Recognition of a glycerophosphoryl diester phosphodiesterase by a nanobody

The target is a glycerophosphoryl diester phosphodiesterase from Pseudomonadota, or possibly one domain of it. Its binding site is a largely nonpolar surface formed by an N-terminal strand and the loops, strands and helix around it.

Target sequence: MPRGLLLDTLWSGWLETALTLDCIAVVCNQDLWDGSSVTQARSAGLRLLAYTVNDEWAAQRLTALGIDGIITDRVDLFAPAAG

Starting nanobody: QVQLVESGGGLVQAGDSLRLACAASGITSSIAYMGWFRQAPGKEREYIARINWSDGSTYYADSVKGRYTISRDNAKNTAYLQMNSLKPEDTANYYCAAELAGLYGGLRLLRPYWGQGTQVTVSS

Predicted structure:
């Protein structure tokens, strides 16, 4: 089963830890993603997820940064059209 | 709440041995791994040893392989780190870590928890 590392902060060594645990993804609090953190994780070949994204403004920002996916409580806002 | 309590750190001379222990309490989901990180001044935190809690398999960083041994006592929720042939470059804060596992969207999510750390100082 593929593994992800859940991050509430970008503590010293977070990237090496994700790689050492053979994670395929890092799942960060949405506020941790910026140009620098995205570049570091992407360069290491990790998938980039954000949690918990319930605001459309945040989702748009994260999409612009190139985040691979979001974890959301708002399936009504982020689900495909058809309601 | 999850707590990790380290013990066994101190000041030793090069060539000495030291044994660290880490006791976990307040466990709310399954432990996937327990292990040890270390952080020397001005360096990034290094994941040096871990043990798979269910099957006992181990990992060691190259920097400590052959000198350090991790073991577990599942009944006590305790991991041990035996450190032999210590060198001055092993001087660091040693942090116990536990990764508790959950499932989300086909991923096994590992949530890390940390102890407060114990200082190991190796003098020449």
């Amino acid at each position: 089963m593929p593994r992800g590392l859940l991050l509430d902060t970008l503590w010293s060594g977070w990237l090496e830890t994700a790689l050492t645990l053979d994670c395929i993804a890092v799942v960060c609090n949405q506020d941790l993603w910026d140009g620098s953190s995205v570049t570091q994780a992407r360069s290491a070949g990790l998938r980039l997820l954000a949690y918990t994204v319930n605001d459309e403004w945040a989702a748009q920002r994260l999409t612009a940064l190139g985040i691979d996916g979001i974890i959301t409580d708002r399936v009504d806002l982020f689900a495909p059209a058809a309601g | 709440q999850v707590q990790l309590v380290e013990s066994g750190g101190g000041l030793v001379q090069a060539g000495d041995s030291l044994r660290l222990a880490c006791a976990a309490s307040g466990i709310t989901s399954s432990i996937a791994y327990m292990g040890w990180f270390r952080q020397a001044p001005g360096k990034e935190r290094e994941y040096i040893a871990r043990i798979n809690w269910s099957d006992g398999s181990t990992y060691y960083a190259d920097s400590v392989k052959g000198r350090y041994t991790i073991s577990r006592d599942n009944a006590k929720n305790t991991a041990y780190l035996q450190m032999n042939s210590l060198k001055p470059e092993d001087t660091a804060n040693y942090y116990c870590a536990a990764e508790l596992a959950g499932l989300y969207g086909g991923l096994r999510l590992l949530r890390p928890y940390w102890g407060q750390g114990t200082q190991v100082t190796v003098s020449s």

Residues are numbered sequentially along each chain, not by an antibody scheme. All structures and binding effects here are model predictions, and experiments might show something different.

At the start, the nanobody's CDR3 loop lies along the target's N-terminal strand, with binder R108 and L110 making backbone hydrogen bonds to target P2, G4 and L6. Binder Y33, F37, Y47, R50 and Y59 meet the helix that carries target T17, T20 and L21. Each step mutates the best design so far and is judged against it.

The first step, L109I with L110K, is computed to be strongly unfavorable. Binder L109 had rested on target G4 and V27, and L110 on target R3 and L21, but the variant cannot be placed reliably. A lysine beside an arginine and a leucine is a plausible cause, though the isoleucine may contribute.

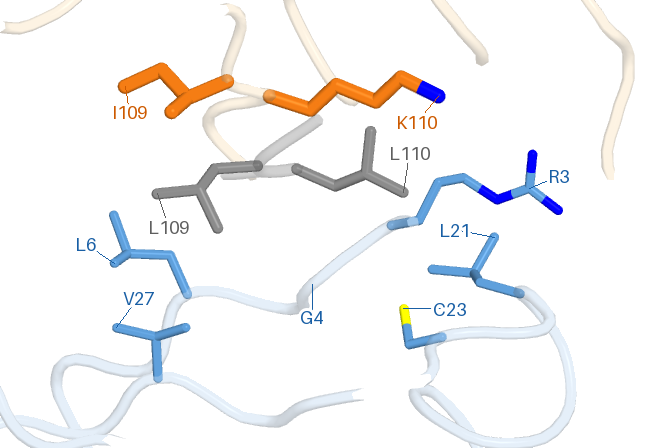
L109I and L110K on the earlier pose near target R3, G4, L21 and V27, with old side chains gray, new ones orange and target residues blue. Dashes in these pictures mark polar contacts in a single prediction; the description keeps to bonds found in a majority of the models.

G102W with P112F is computed to be strongly favorable, and both are carried forward. Binder G102 had no steady partner, whereas tryptophan reaches target L6. F112 keeps the proline's contacts with target L5 and W11 and adds T17 and L21. Covering more nonpolar surface probably outweighs the contacts that binder Y47 and R50 lose on the helix, but neither mutation can be credited alone.

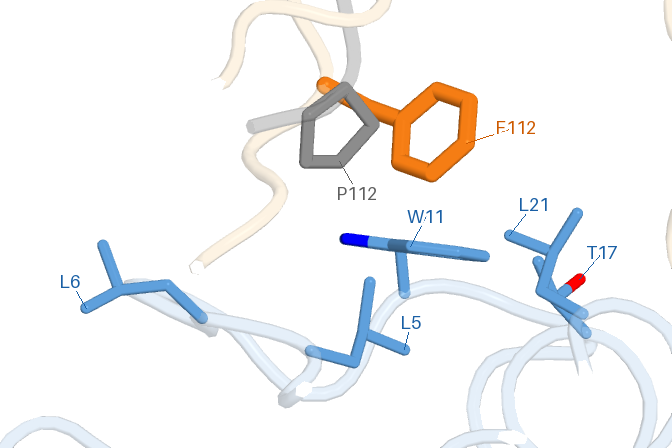
P112F among target L5, W11, T17 and L21.

For A101L, the computed effect is strongly unfavorable. Neither side chain touches the target steadily, yet binder L103 loses target M1 and binder L110 loses its packing against target R3. The bulkier residue may act indirectly, by reshaping the loop.

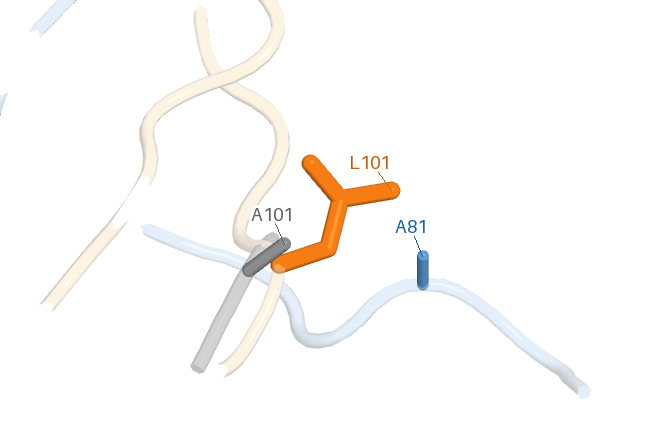
A101L with target A81.

Pairing Y59A with L109K is computed to be highly unfavorable. Binder Y59 has no steady contact by this stage, while L109 lies against target G4, and the variant has no dependable binding mode. A charge at the nonpolar position 109 seems the likelier problem, though the two are not separated.

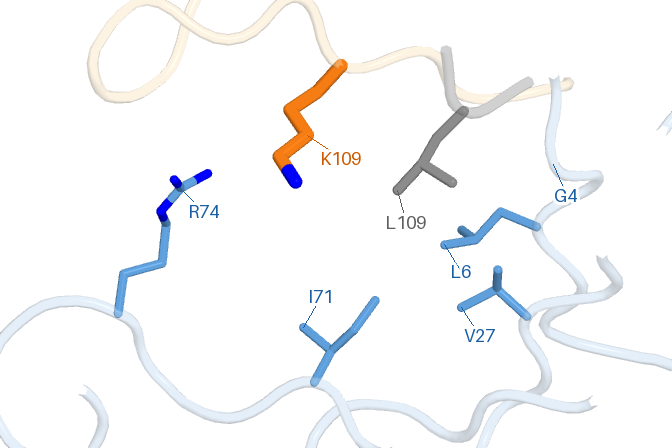
L109K on the earlier pose near target G4, L6 and V27.

R108I is computed to be favorable and joins the best design so far. Like the arginine, isoleucine lies against target M1 and R3 and makes backbone hydrogen bonds to P2 and G4. Elsewhere, binder E44 gains a hydrogen bond to the backbone of target G13. The benefit may come from keeping the packing while removing a positive charge beside target R3.

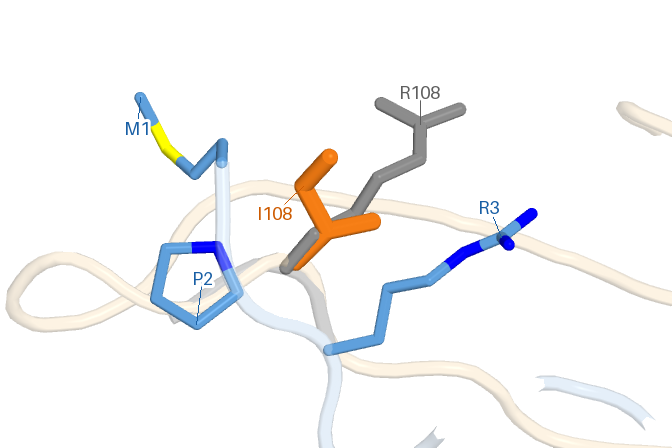
R108I beside target M1, P2 and R3.

At the same position, I108V is computed to be neutral, so isoleucine stays. Valine preserves the packing and the backbone bonds, which suggests that either uncharged, beta-branched residue suits this strand-like segment.

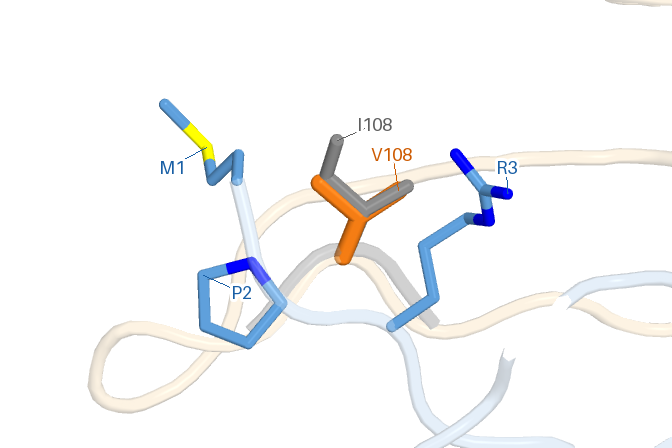
I108V beside target M1, P2 and R3.

Y104W makes no appreciable computed difference and is not kept. Both rings rest on target I71, and the larger one finds no additional partner.

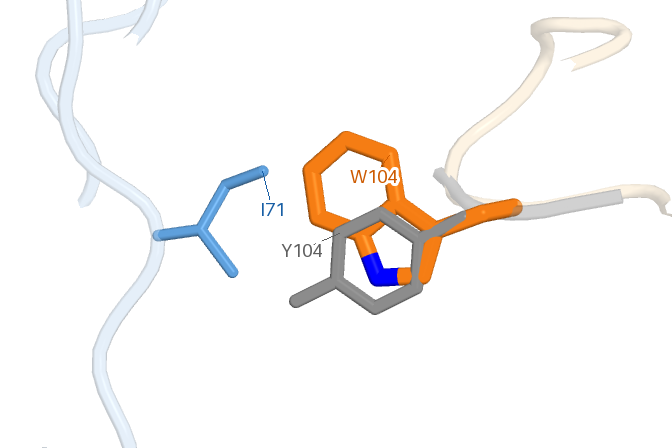
Y104W next to target I71.

Together, E99T and G106N are computed to be favorable, and both are retained. Binder E99 only grazed target L21, and threonine has no steady contact. Position 106 brushes target M1 and P2 before and after. The clearer changes lie elsewhere: binder Y33 gains a hydrogen bond to target R3 and packing on L21, while binder Y47 replaces F37 against target T17. The mutated residues' own contacts do not explain the gain.

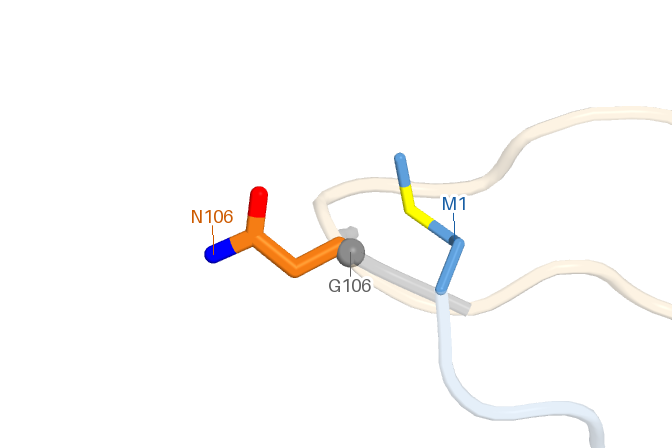
G106N near target M1.

N106P with L110P is computed to be strongly unfavorable, and no reliable complex emerges. Binder N106 was only at the fringe of target M1 and P2, but L110 packed against target R3 and L21 and made backbone hydrogen bonds to G4 and L6. Proline has no amide hydrogen, so at 110 it would be expected to break this pairing.

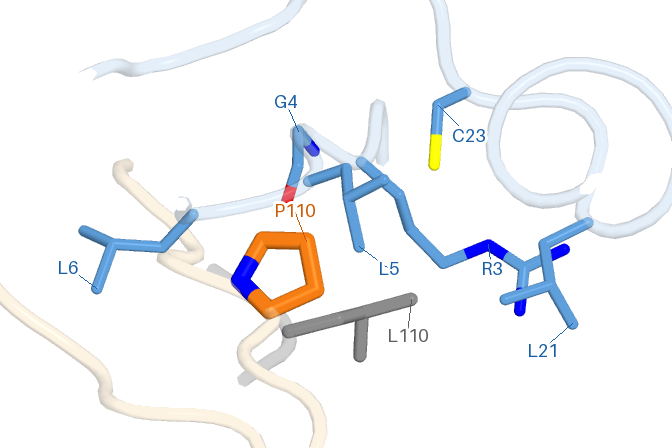
L110P on the earlier pose near target R3, G4, L6 and L21.

The computed effect of R50L with L103E is strongly unfavorable. Binder R50, which by now has regained its hydrogen bond to the backbone of target T20, gives way to a leucine that keeps only the contact with L21. E103 still touches target M1, but sets a charge against a nonpolar side chain. Binder Y47 also loses target T17 and L21, and binder L107 loses target R3. Either mutation could be responsible.

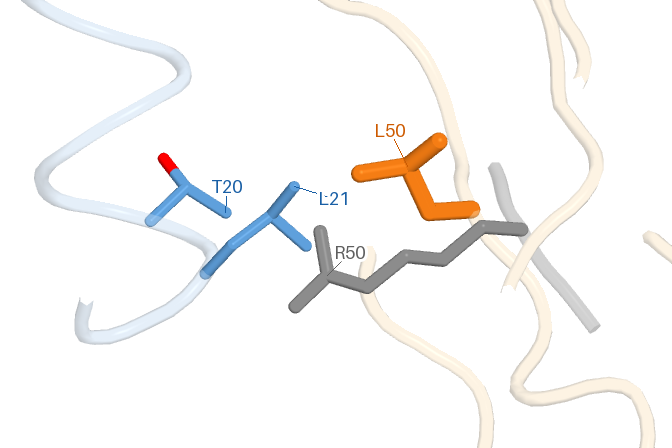
R50L beside target T20 and L21.

Y104L is computed to be neutral, and tyrosine remains. Leucine maintains the contact with target I71, so an aromatic ring appears unnecessary here.

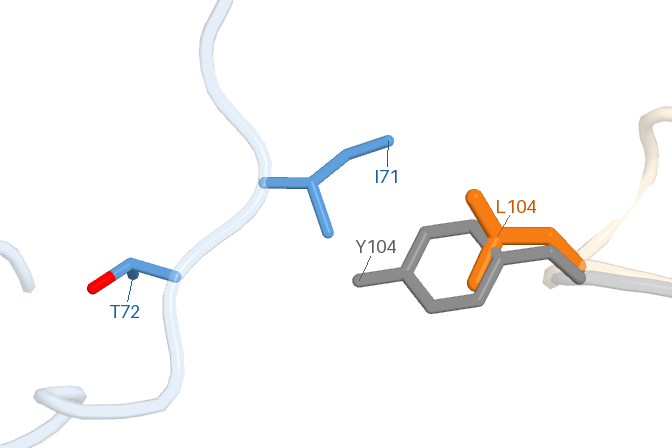
Y104L near target I71 and T72.

Combining L107N with F112Y is computed to be highly unfavorable. Binder L107 had covered target P2, R3, G4 and I24, and F112 had nestled among target L5, W11, T17 and L21. The variant finds no convincing placement. Both mutations bring polar groups into largely nonpolar surroundings, where the cost of shedding water may go unrepaid.

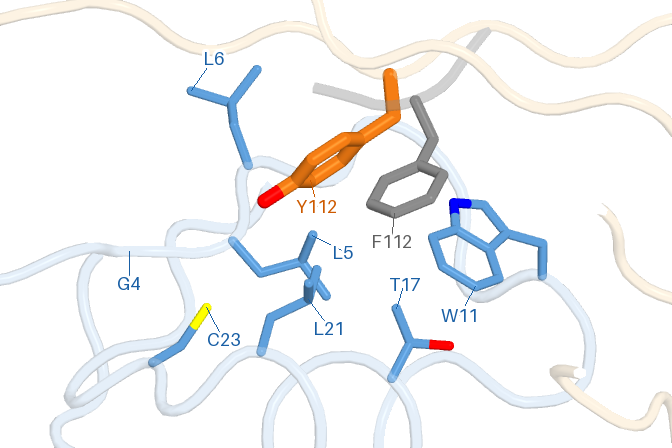
F112Y on the earlier pose among target L5, W11, T17 and L21.

L107V with R111V is computed to be strongly unfavorable, leaving the binding geometry uncertain. Valine at 107 may be too short to span the leucine's patch. Binder R111 had lain against target L6 and formed a salt bridge with D8, a bond that valine cannot make. The share of each loss is unknown.

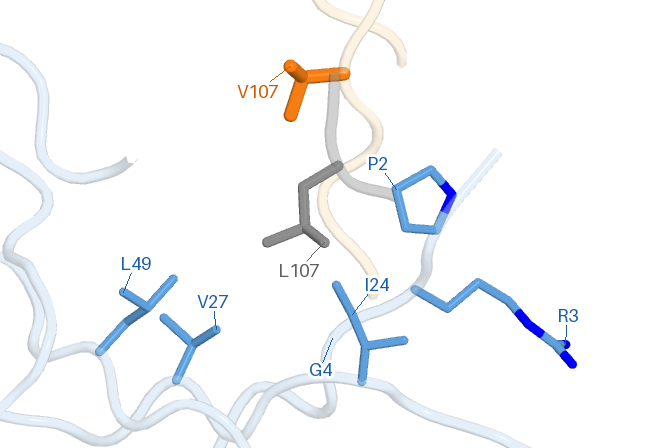
L107V on the earlier pose near target P2, R3, G4 and I24.

With L103I and L109D, the computed outcome is strongly unfavorable. The leucines had touched target M1 and V27 respectively, and the variant cannot be positioned with confidence. Isoleucine is a conservative change, so suspicion falls on the carboxylate facing a valine, although this remains an inference.

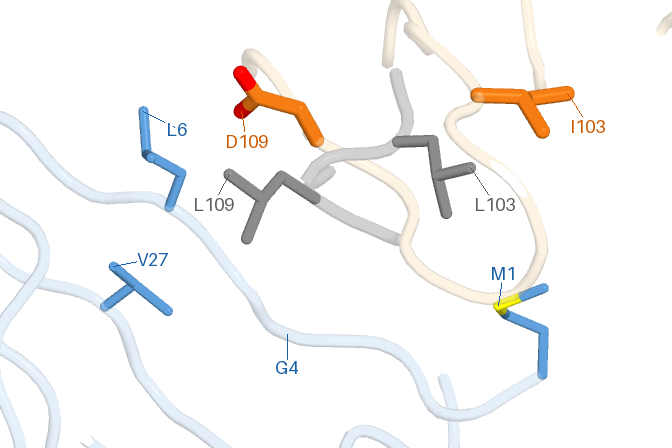
L103I and L109D on the earlier pose near target M1, G4, L6 and V27.

Y104L with N106G is computed to be neutral and is not adopted. Position 104 still meets target I71 and position 106 still skims M1 and P2, although binder L109 slips off target V27. Since Y104L alone is neutral, asparagine 106 seems dispensable, which points indirectly to E99T as the source of their earlier joint gain.

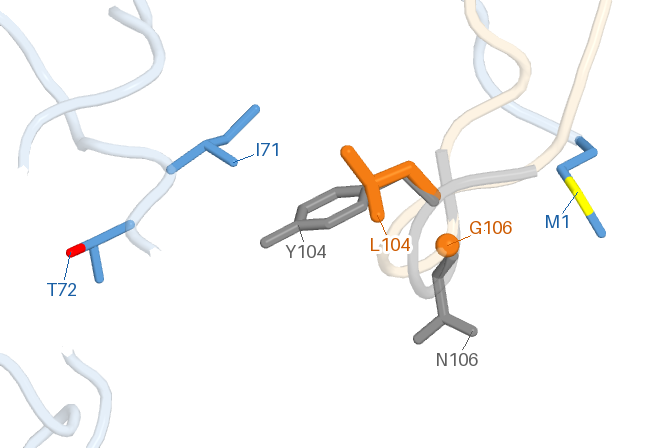
Y104L and N106G with target M1, I71 and T72.

Y59E with L110V is computed to be highly unfavorable, with no trustworthy arrangement of the two chains. Binder Y59 only grazed target T20, whereas L110 sat against target R3 and L21 within the paired segment. Valine can still form backbone hydrogen bonds but may fill that space poorly, and the new charge at 59 could also matter.

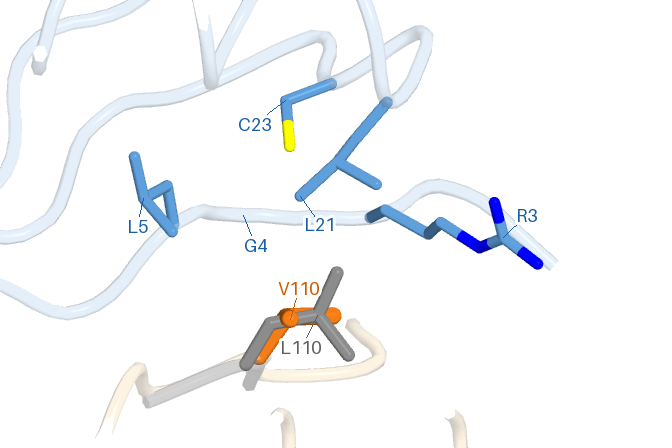
L110V on the earlier pose near target R3, G4, L5 and L21.

The best design overall carries E99T, G102W, G106N, R108I and P112F. It is computed to be far more favorable than the start, and its interface is predicted with confidence.

Final nanobody: QVQLVESGGGLVQAGDSLRLACAASGITSSIAYMGWFRQAPGKEREYIARINWSDGSTYYADSVKGRYTISRDNAKNTAYLQMNSLKPEDTANYYCAATLAWLYGNLILLRFYWGQGTQVTVSS

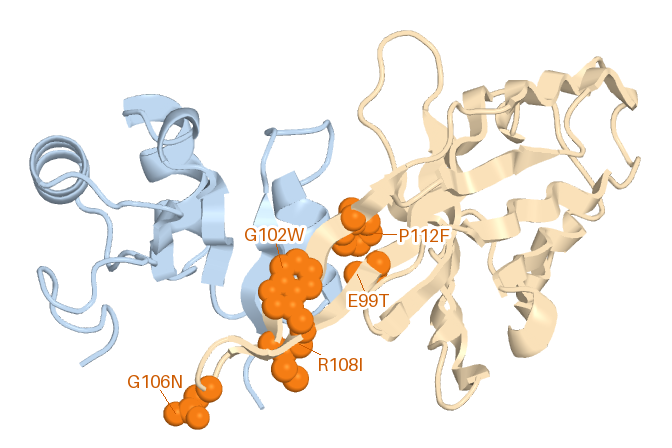
The final complex, with the target pale blue, the binder pale orange and side chains that differ from the start as orange spheres.

For this target, the predictions favor a CDR3 that pairs with the N-terminal strand through the backbone of binder positions 108 and 110 and surrounds those bonds with nonpolar side chains. That means leucines at 107, 109 and 110, isoleucine or valine at 108, and the pair W102 and F112 over target L5, L6, W11, T17 and L21. Binder R111, R50 and Y33 supply polar links to target D8, T20 and R3 respectively, while position 104 accepts tyrosine, tryptophan or leucine.

The predictions disfavor leucine in place of the small binder A101. On the less direct evidence of paired mutations, they also argue against charges at 103, 109 or 110, proline or valine at 110, shorter side chains at 107, a hydroxyl on the ring at 112, and loss of the arginines at 50 and 111.